A tryptophan juts from a helix of Kribbella aminopeptidase N, offering a binder its broad aromatic face. The surrounding site mixes other aromatic side chains with polar and charged ones.

The target sequence is: MVLHEVSHEWFGNSVSPERWADLWLNEGHAVFYEDQWIEAKHLSTQTESMRHSYEELGNKLLANGPIAAPDPATWPGDKGPLRPYSSAAYQGGALTLFALQQLIGDKTFNAIERAWVRRHNNSTASTEDFIALASQVAHRDLKPFLSSWLYSTRLPAMPKHPDWKAGPA

The starting design, a 69-residue minibinder, is: SNSGNFSAAELLRIQAAVINYLIFAVLSIKDGLSEEEAKKERDEAIEMAREELTEEEFERAMKEIEKLQ

This is the structural model for those sequences.
């Protein structure tokens, strides 16, 4: 499955900057579930893919701004039409979802994701919609945790993986 | 044919529909649903896409969904 490659063709020059803050939802879900789909096909493990991304993402956040607040001045920019966009949005989004899953466990995470599929409007879905829904389903305030991933250029510690080291920030 | 142009908003809706299908496809496996139950969830995602998308958008989404089947 190559949903993020389709994003290269579809969005490279047509998505306005105000929609960039929410692109991590689509791109992150695409990468996260493609990794699990690939794992089911016995090609690699999702945990190894997430560790690799975690170690490398810090440089991309410094270059492009936070996952849900990308810097318009660098995006998609003179560094090539898709390079900063595809890395920060899809790898950062997938890491955020993985971090949430590690924090709250599989059962609650899966319930959030099913609720997201069933209750969000694809035309208007926003980062705040996801945070509110995730908090409601989990019965806990997830805004501080999710904001620490989505709105910072310094990655938080990965839950359940204290030995993982973020690359240079 | 793939000759039509979709707006950015239309492409986001199409992409989201395909992602919703993938979410249910993966979660049904992870939760150990039977093949019948798993198909029911995937079909639910397809029906939601049909209700939300125009016919042209839906046909485009189904081209990507078919690659997952």
């Amino acid at each position: 499955m190559v949903l993020h490659e389709v994003s290269h063709e579809w969005f490279g020059n047509s998505v306005s900057p105000e929609r960039w803050a929410d692109l991590w939802l689509n791109e992150g879900h695409a990468v996260f579930y493609e990794d699990q789909w690939i794992e089911a096909k016995h090609l690699s493990t999702q945990t190894e893919s997430m560790r690799h991304s975690y170690e490398e993402l810090g440089n991309k956040l410094l270059a492009n701004g936070p996952i849900a607040a990308p810097d318009p001045a660098t995006w998609p920019g003179d560094k090539g039409p898709l390079r900063p966009y595809s890395s920060a949005a899809y790898q950062g989004g997938a890491l955020t979802l993985f971090a949430l899953q590690q924090l709250i466990g599989d059962k609650t995470f899966n319930a959030i994701e099913r609720a997201w599929v069933r209750r969000h409007n694809n035309s208007t879905a926003s980062t705040e919609d996801f945070i509110a829904l995730a908090s409601q389903v989990a019965h806990r305030d997830l805004k501080p945790f999710l904001s620490s991933w989505l709105y910072s250029t310094r990655l938080p510690a990965m839950p359940k993986h204290p030995d993982w080291k973020a690359g240079p920030a | 044919s793939n000759s039509g142009n979709f707006s950015a908003a239309e492409l986001l809706r199409i992409q989201a529909a395909v992602i919703n299908y993938l979410i249910f496809a993966v979660l049904s496996i992870k939760d150990g649903l039977s093949e019948e139950e798993a198909k029911k969830e995937r079909d639910e995602a397809i029906e939601m896409a049909r209700e939300e998308l125009t016919e042209e958008e839906f046909e485009r989404a189904m081209k990507e969904i078919e690659k997952l089947q």

The binder's first helix runs across the site, from target Trp10 and Phe11 to Tyr33 and Trp37. Its second helix lies by target Arg114, Val117 and Arg118, and its third touches Trp10. All structures and binding outcomes here are computed predictions, not measurements. Each step mutates the current lead, the best design so far.

Q: I need a binder at least as good as the starting design. Does F24S clear that bar?

A: No, it is predicted to fall far short. Phe24, on the binder's first helix, rests against target Arg114, Val117 and Arg118, while serine only grazes Val117. The ring probably supplies a nonpolar cover for the valine and the arginine stems.

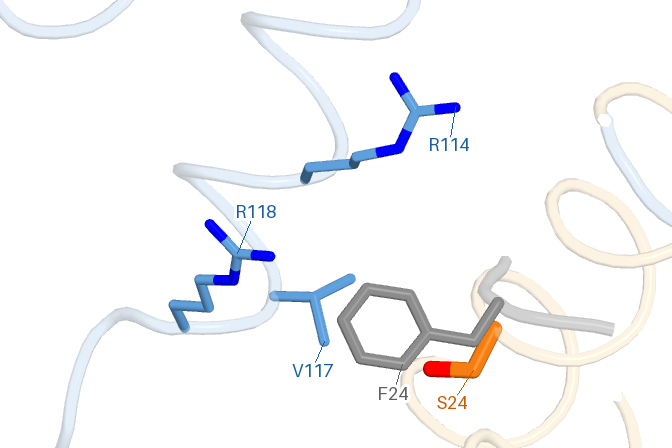
F24S beside target Arg114, Val117 and Arg118, with the old side chain gray, the new one orange and target residues blue. These views use one predicted model apiece and draw its polar contacts as dashes; only those that persist from model to model count as bonds in the text.

Q: Which way does M48E shift affinity?

A: Sharply downward, in the prediction. Met48, on the binder's second helix, lies against target Val117 and Arg118. Glutamate gives up that packing and merely brushes Asn121, suggesting that a charge is a poor substitute for nonpolar bulk here.

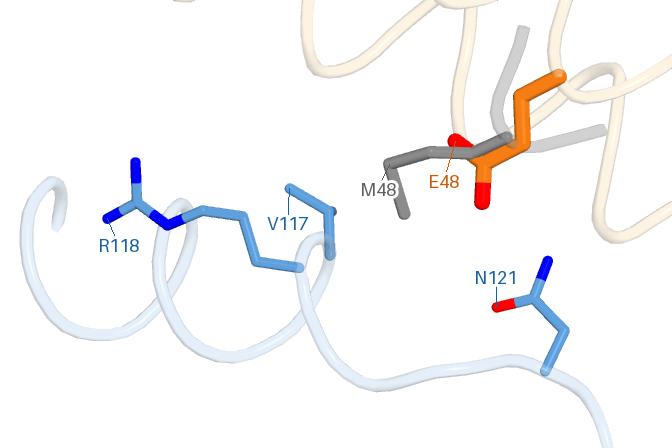
M48E with target Val117, Arg118 and Asn121.

Q: What is the predicted effect of E41D on binding?

A: Negative. Glu41, on the binder's second helix, forms salt bridges with target Arg114 and Arg118. Aspartate keeps the charge but pairs only with Arg114, and no longer packs against it. Being one carbon shorter, it probably lacks the reach.

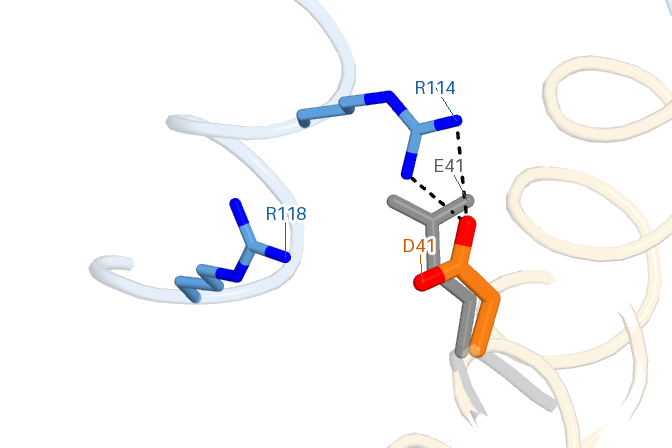
E41D with target Arg114 and Arg118.

Q: Briefly, how does E41W change binding?

A: It severely erodes predicted binding. Tryptophan leans on target Arg114 but cannot form salt bridges, and binder Asp31 loses its hydrogen bond to target Asn110. An aromatic surface apparently cannot replace the charge.

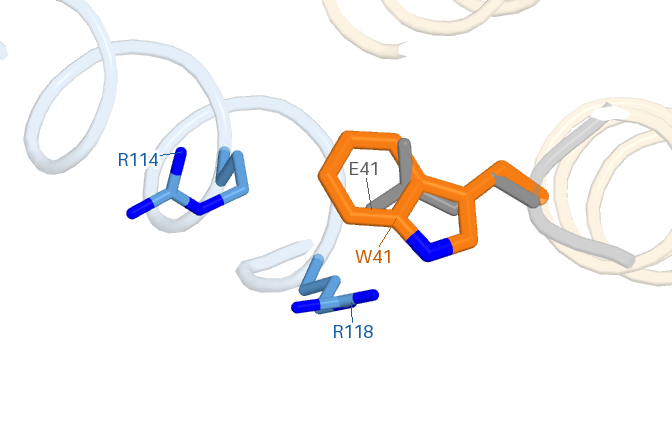
E41W beside target Arg114 and Arg118.

Q: Does E41V at least match the current lead?

A: No, it is predicted to be far weaker. Short, uncharged valine makes no lasting contact with the target, and binder Leu27 and Asp31 lose contacts too. Aspartate's milder penalty suggests that position 41 needs charge first and length second.

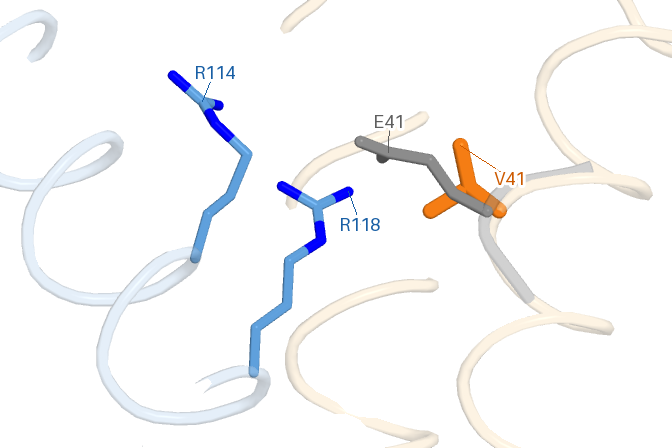
E41V near target Arg114 and Arg118.

Q: In which direction does E52Q move affinity?

A: Upward, by prediction, so it joins the current lead. Glu52, on the binder's second helix, hydrogen-bonds to target loop residue Asn122, whereas glutamine holds no stable contact in this model. The mutation removes a negative charge, but the contacts do not explain the gain.

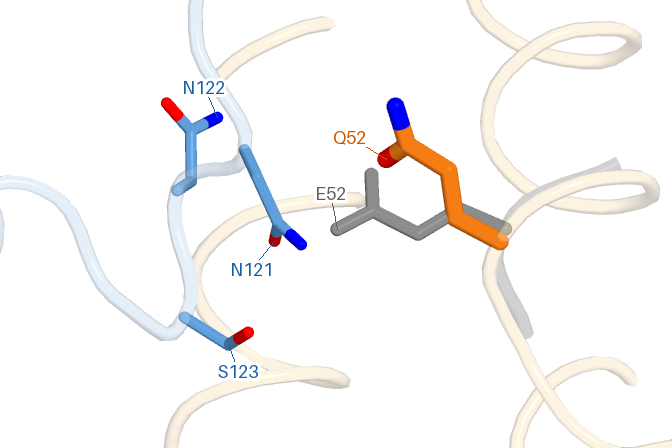
E52Q with target Asn121, Asn122 and Ser123.

Q: What is the expected effect of Q15R?

A: Negative. On the binder's first helix, Gln15 hydrogen-bonds to target Ser7 and Glu27. Arginine instead forms a salt bridge with Glu27, bonds to the Leu3 backbone and lies against Leu3, Trp10 and Phe11. That looks attractive, so contacts alone do not account for the drop.

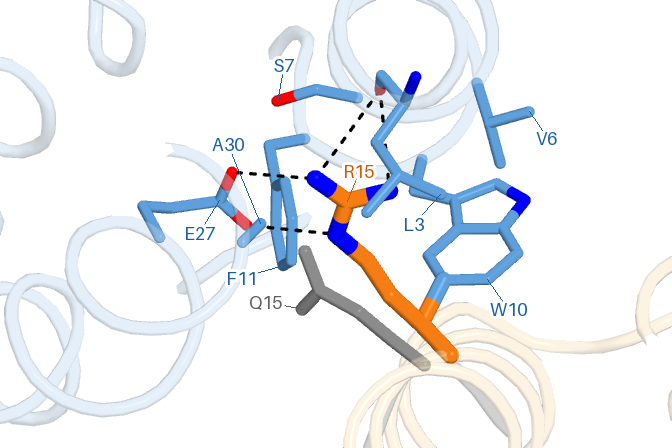
Q15R among target Leu3, Ser7, Trp10, Phe11 and Glu27.

Q: What does A16G+Y21W+I23T+A25K do to binding?

A: It boosts predicted binding, and all four first-helix mutations enter the current lead. Binder Lys25 settles against target Trp37, which alanine only skimmed. Thr23 keeps isoleucine's contacts with target Tyr33 and Val117 but not His29. Gly16 gives up target Asn122, and position 21 has no stable contact before or after. Lysine's long stem may suit the tryptophan ring, but no single mutation can be credited.

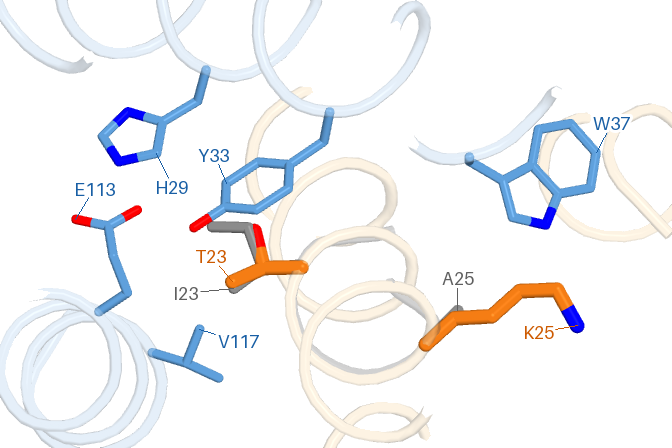
I23T and A25K with target His29, Tyr33, Trp37 and Val117.

Q: Is L22I at least as good as the current lead?

A: Yes, it is predicted to roughly match it, though it is not kept. On the binder's first helix, isoleucine retains leucine's packing with target Tyr33 and Trp37 and loses Glu34. Either isomer seems adequate beside these rings.

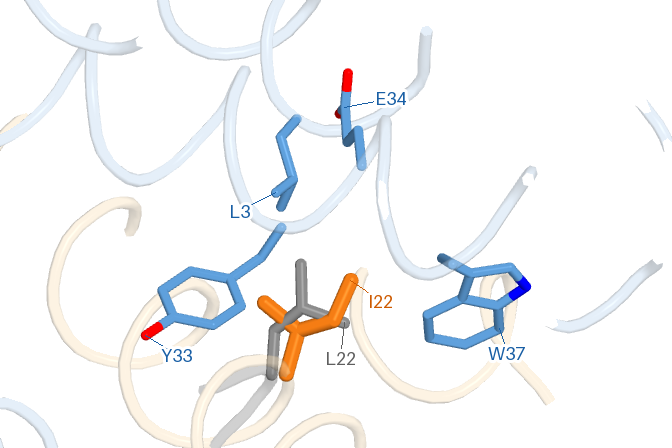
L22I with target Leu3, Tyr33, Glu34 and Trp37.

Q: Where does L27F+L68F send affinity?

A: Steeply downward, in the model. On the binder's first helix, Phe27 keeps target Tyr33, Glu113 and Arg114 but loses Asn110. On the third, Phe68 touches target Trp37 as leucine did. Binder Met48 also slips off target Arg118. The larger rings may fit poorly, though their effects cannot be separated.

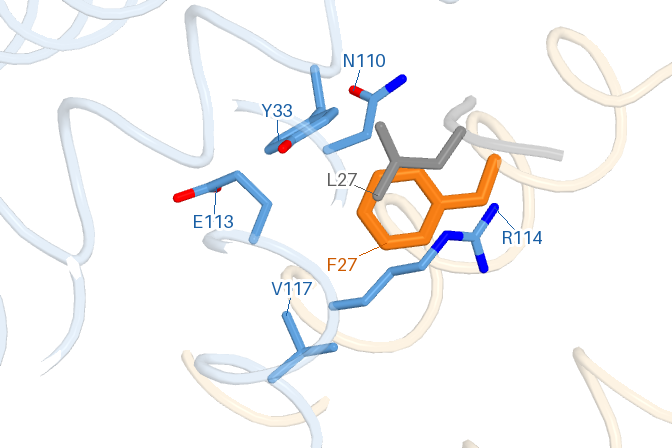
L27F with target Tyr33, Asn110, Glu113 and Arg114.

Q: How is R60Q predicted to affect binding?

A: Neutrally. Arg60, on the binder's third helix, touches target Trp10, and glutamine lets go of it. That contact appears dispensable, and the current lead stays unchanged.

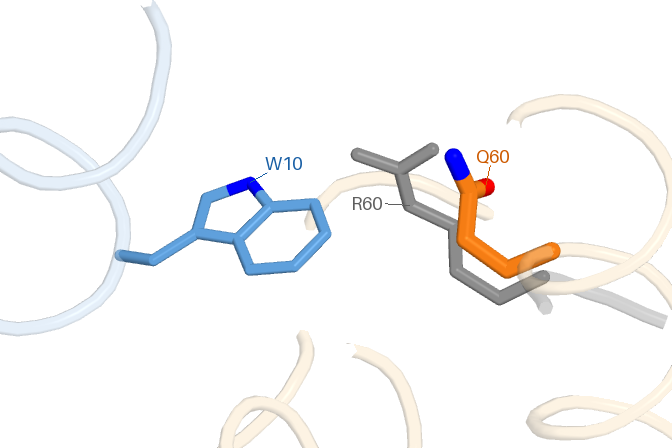
R60Q beside target Trp10.

Q: In short, how does N20Y+F24N alter binding?

A: It greatly weakens predicted binding. Binder Tyr20 meets target Val117 as asparagine did, but Asn24 hardly reaches the patch that phenylalanine covered. Binder Met48 also loses target Val117. This echoes F24S and points to the missing ring, although Tyr20 may contribute.

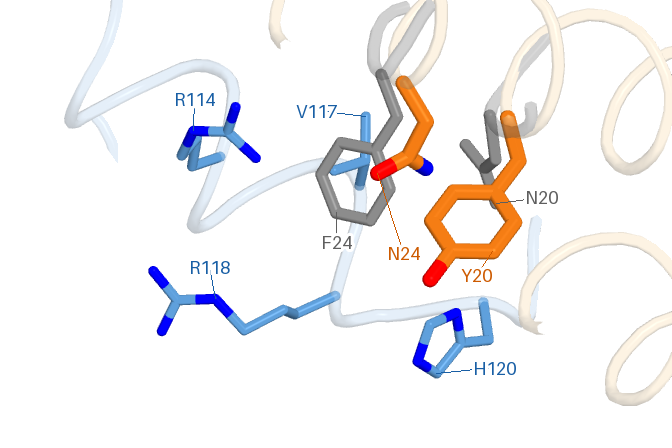
N20Y+F24N with target Arg114, Val117, Arg118 and His120.

Q: Can E41F+E44A equal the current lead?

A: No, its predicted binding falls well short. Binder Glu41 pairs with target Arg114 and Arg118, and its helix neighbor Glu44 pairs with Arg118. Phenylalanine only rests against Arg114, and alanine makes no stable contact. Lost charge pairing is again the likely cause.

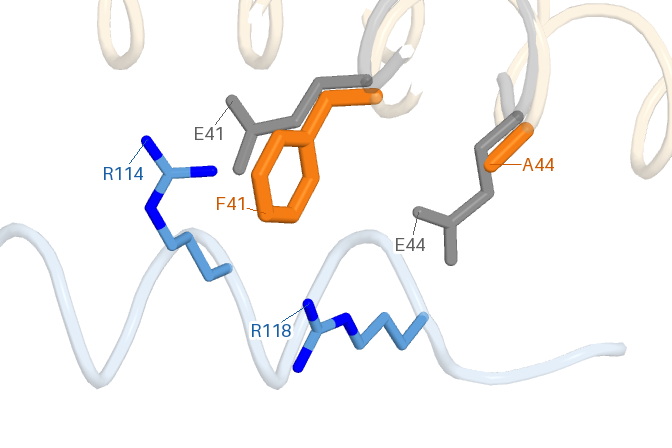
E41F+E44A with target Arg114 and Arg118.

Q: Does L11Q push affinity up or down?

A: Neither; predicted affinity is about the same, and the mutation is not kept. Leu11, on the binder's first helix, lies against target Trp10 and Phe11. Glutamine loses Phe11 but stays on Trp10 and hydrogen-bonds to its backbone, plausibly an even trade.

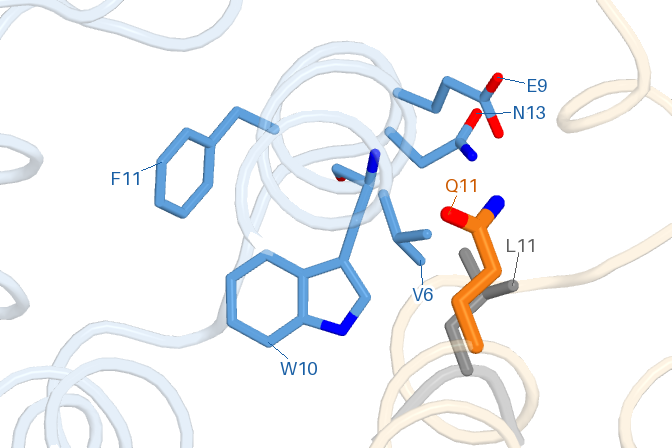
L11Q with target Val6, Glu9, Trp10 and Phe11.

Q: What is the predicted verdict on K25D+M48G+E64R+L68V?

A: Strongly negative. Arg64, on the binder's third helix, gains a salt bridge to target Glu9. However, binder positions 25 and 68 come away from target Trp37, as does Leu22, and Gly48 abandons target Val117 and Arg118. The combined loss of packing probably outweighs the new charge pair.

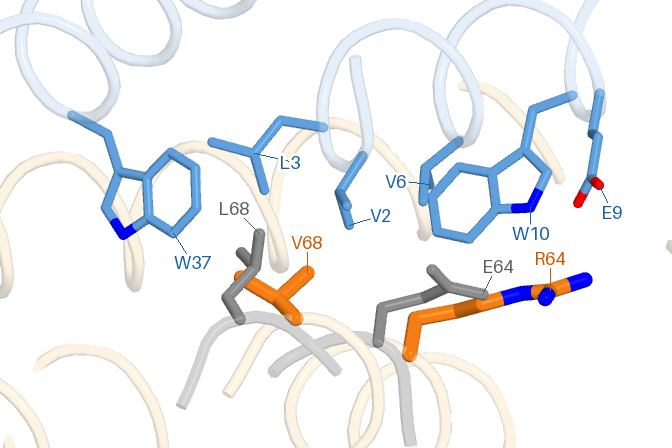
E64R and L68V with target Val2, Val6, Glu9 and Trp37.

Q: How does Q15R+L68Y change binding?

A: It strengthens predicted binding, and both mutations join the current lead. Binder Arg15 trades glutamine's hydrogen bonds for the same target contacts it made earlier, including the Glu27 salt bridge. Tyr68 keeps leucine's contact with target Trp37, adds Leu3 and Glu34, and hydrogen-bonds to the Leu3 backbone. Since Q15R alone was unfavorable, tyrosine may drive the gain or cooperate with arginine. But the lead has changed since then, and L68Y is not tested alone.

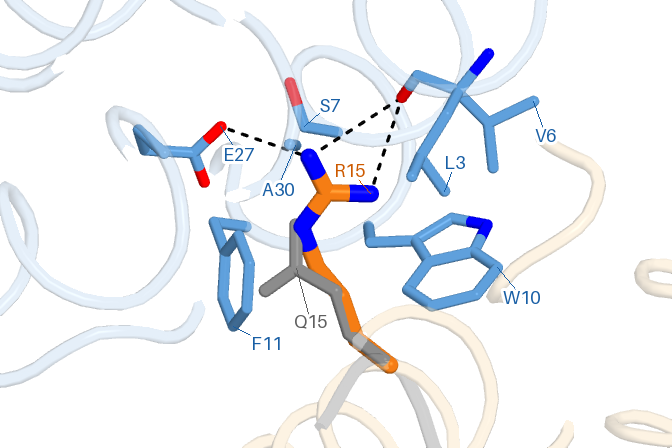
Q15R with target Leu3, Ser7, Trp10, Phe11 and Glu27.

Q: Does I19V meet the standard of the current lead?

A: Yes, it is predicted to be about level, but is not carried forward. On the binder's first helix, valine keeps isoleucine's packing with target His29 and Ala30 and loses Asn26, while binder Arg15 releases target Leu3. A slightly smaller branched side chain seems tolerable.

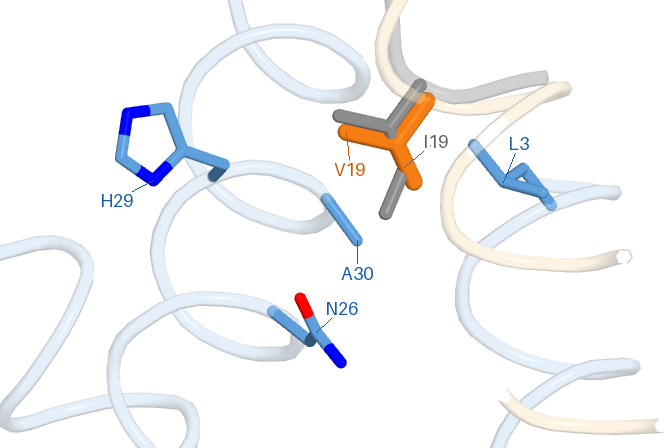
I19V with target Leu3, Asn26, His29 and Ala30.

Q: Which way does affinity go with R15K+F24M?

A: Downward, according to the prediction. Binder Lys15 keeps the salt bridge to target Glu27 and the Trp10 contact, and bonds to Ser7, but loses Leu3 and Phe11. Met24 touches the same target residues as phenylalanine. Losing arginine's flat tip, the rigid ring or both could be responsible.

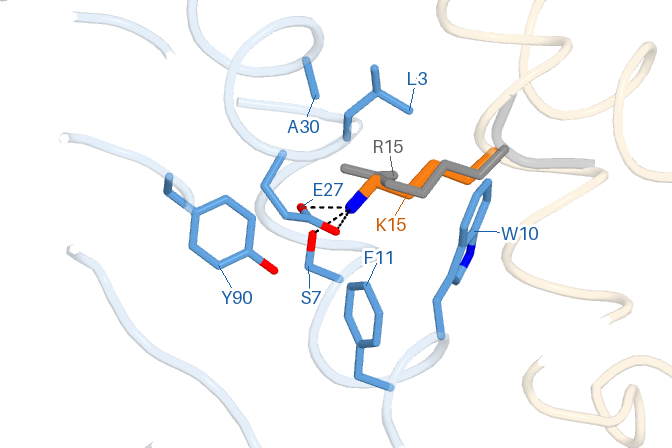
R15K with target Leu3, Ser7, Trp10, Phe11 and Glu27.

The best design overall carries Q15R+A16G+Y21W+I23T+A25K+E52Q+L68Y. It is predicted to bind far better than the start, with a confidently modeled interface.

Its sequence is: SNSGNFSAAELLRIRGAVINWLTFKVLSIKDGLSEEEAKKERDEAIEMAREQLTEEEFERAMKEIEKYQ

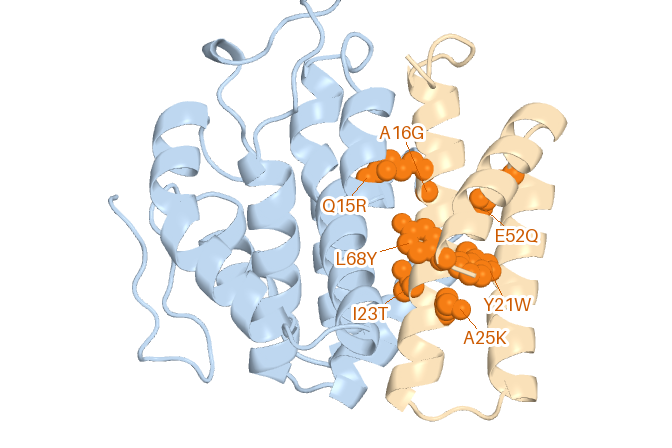
The final complex, with the target pale blue, the binder pale orange and side chains that differ from the start as orange spheres.

So what does this target want? Around its Arg114, Val117 and Arg118, the predictions favor nonpolar cover together with negative charge. Binder Phe24 and Met48 provide the cover, while Glu41, supported by Glu44 and Asp31, pairs with the arginines. They disfavor small polar residues at binder position 24, glutamate at 48, and a shorter or uncharged side chain at 41.

Around target Tyr33, Trp37 and Leu3, the favored binder has aliphatic side chains at 22, 26 and 27, plus Lys25 and the pairing of Arg15 with Tyr68, though those last three are supported only in combinations. Avoid stripping the packing from target Trp37 or placing phenylalanine at both 27 and 68. At binder position 52, the predictions prefer glutamine to glutamate, while positions 11, 19, 22 and 60 tolerate the substitutions tried.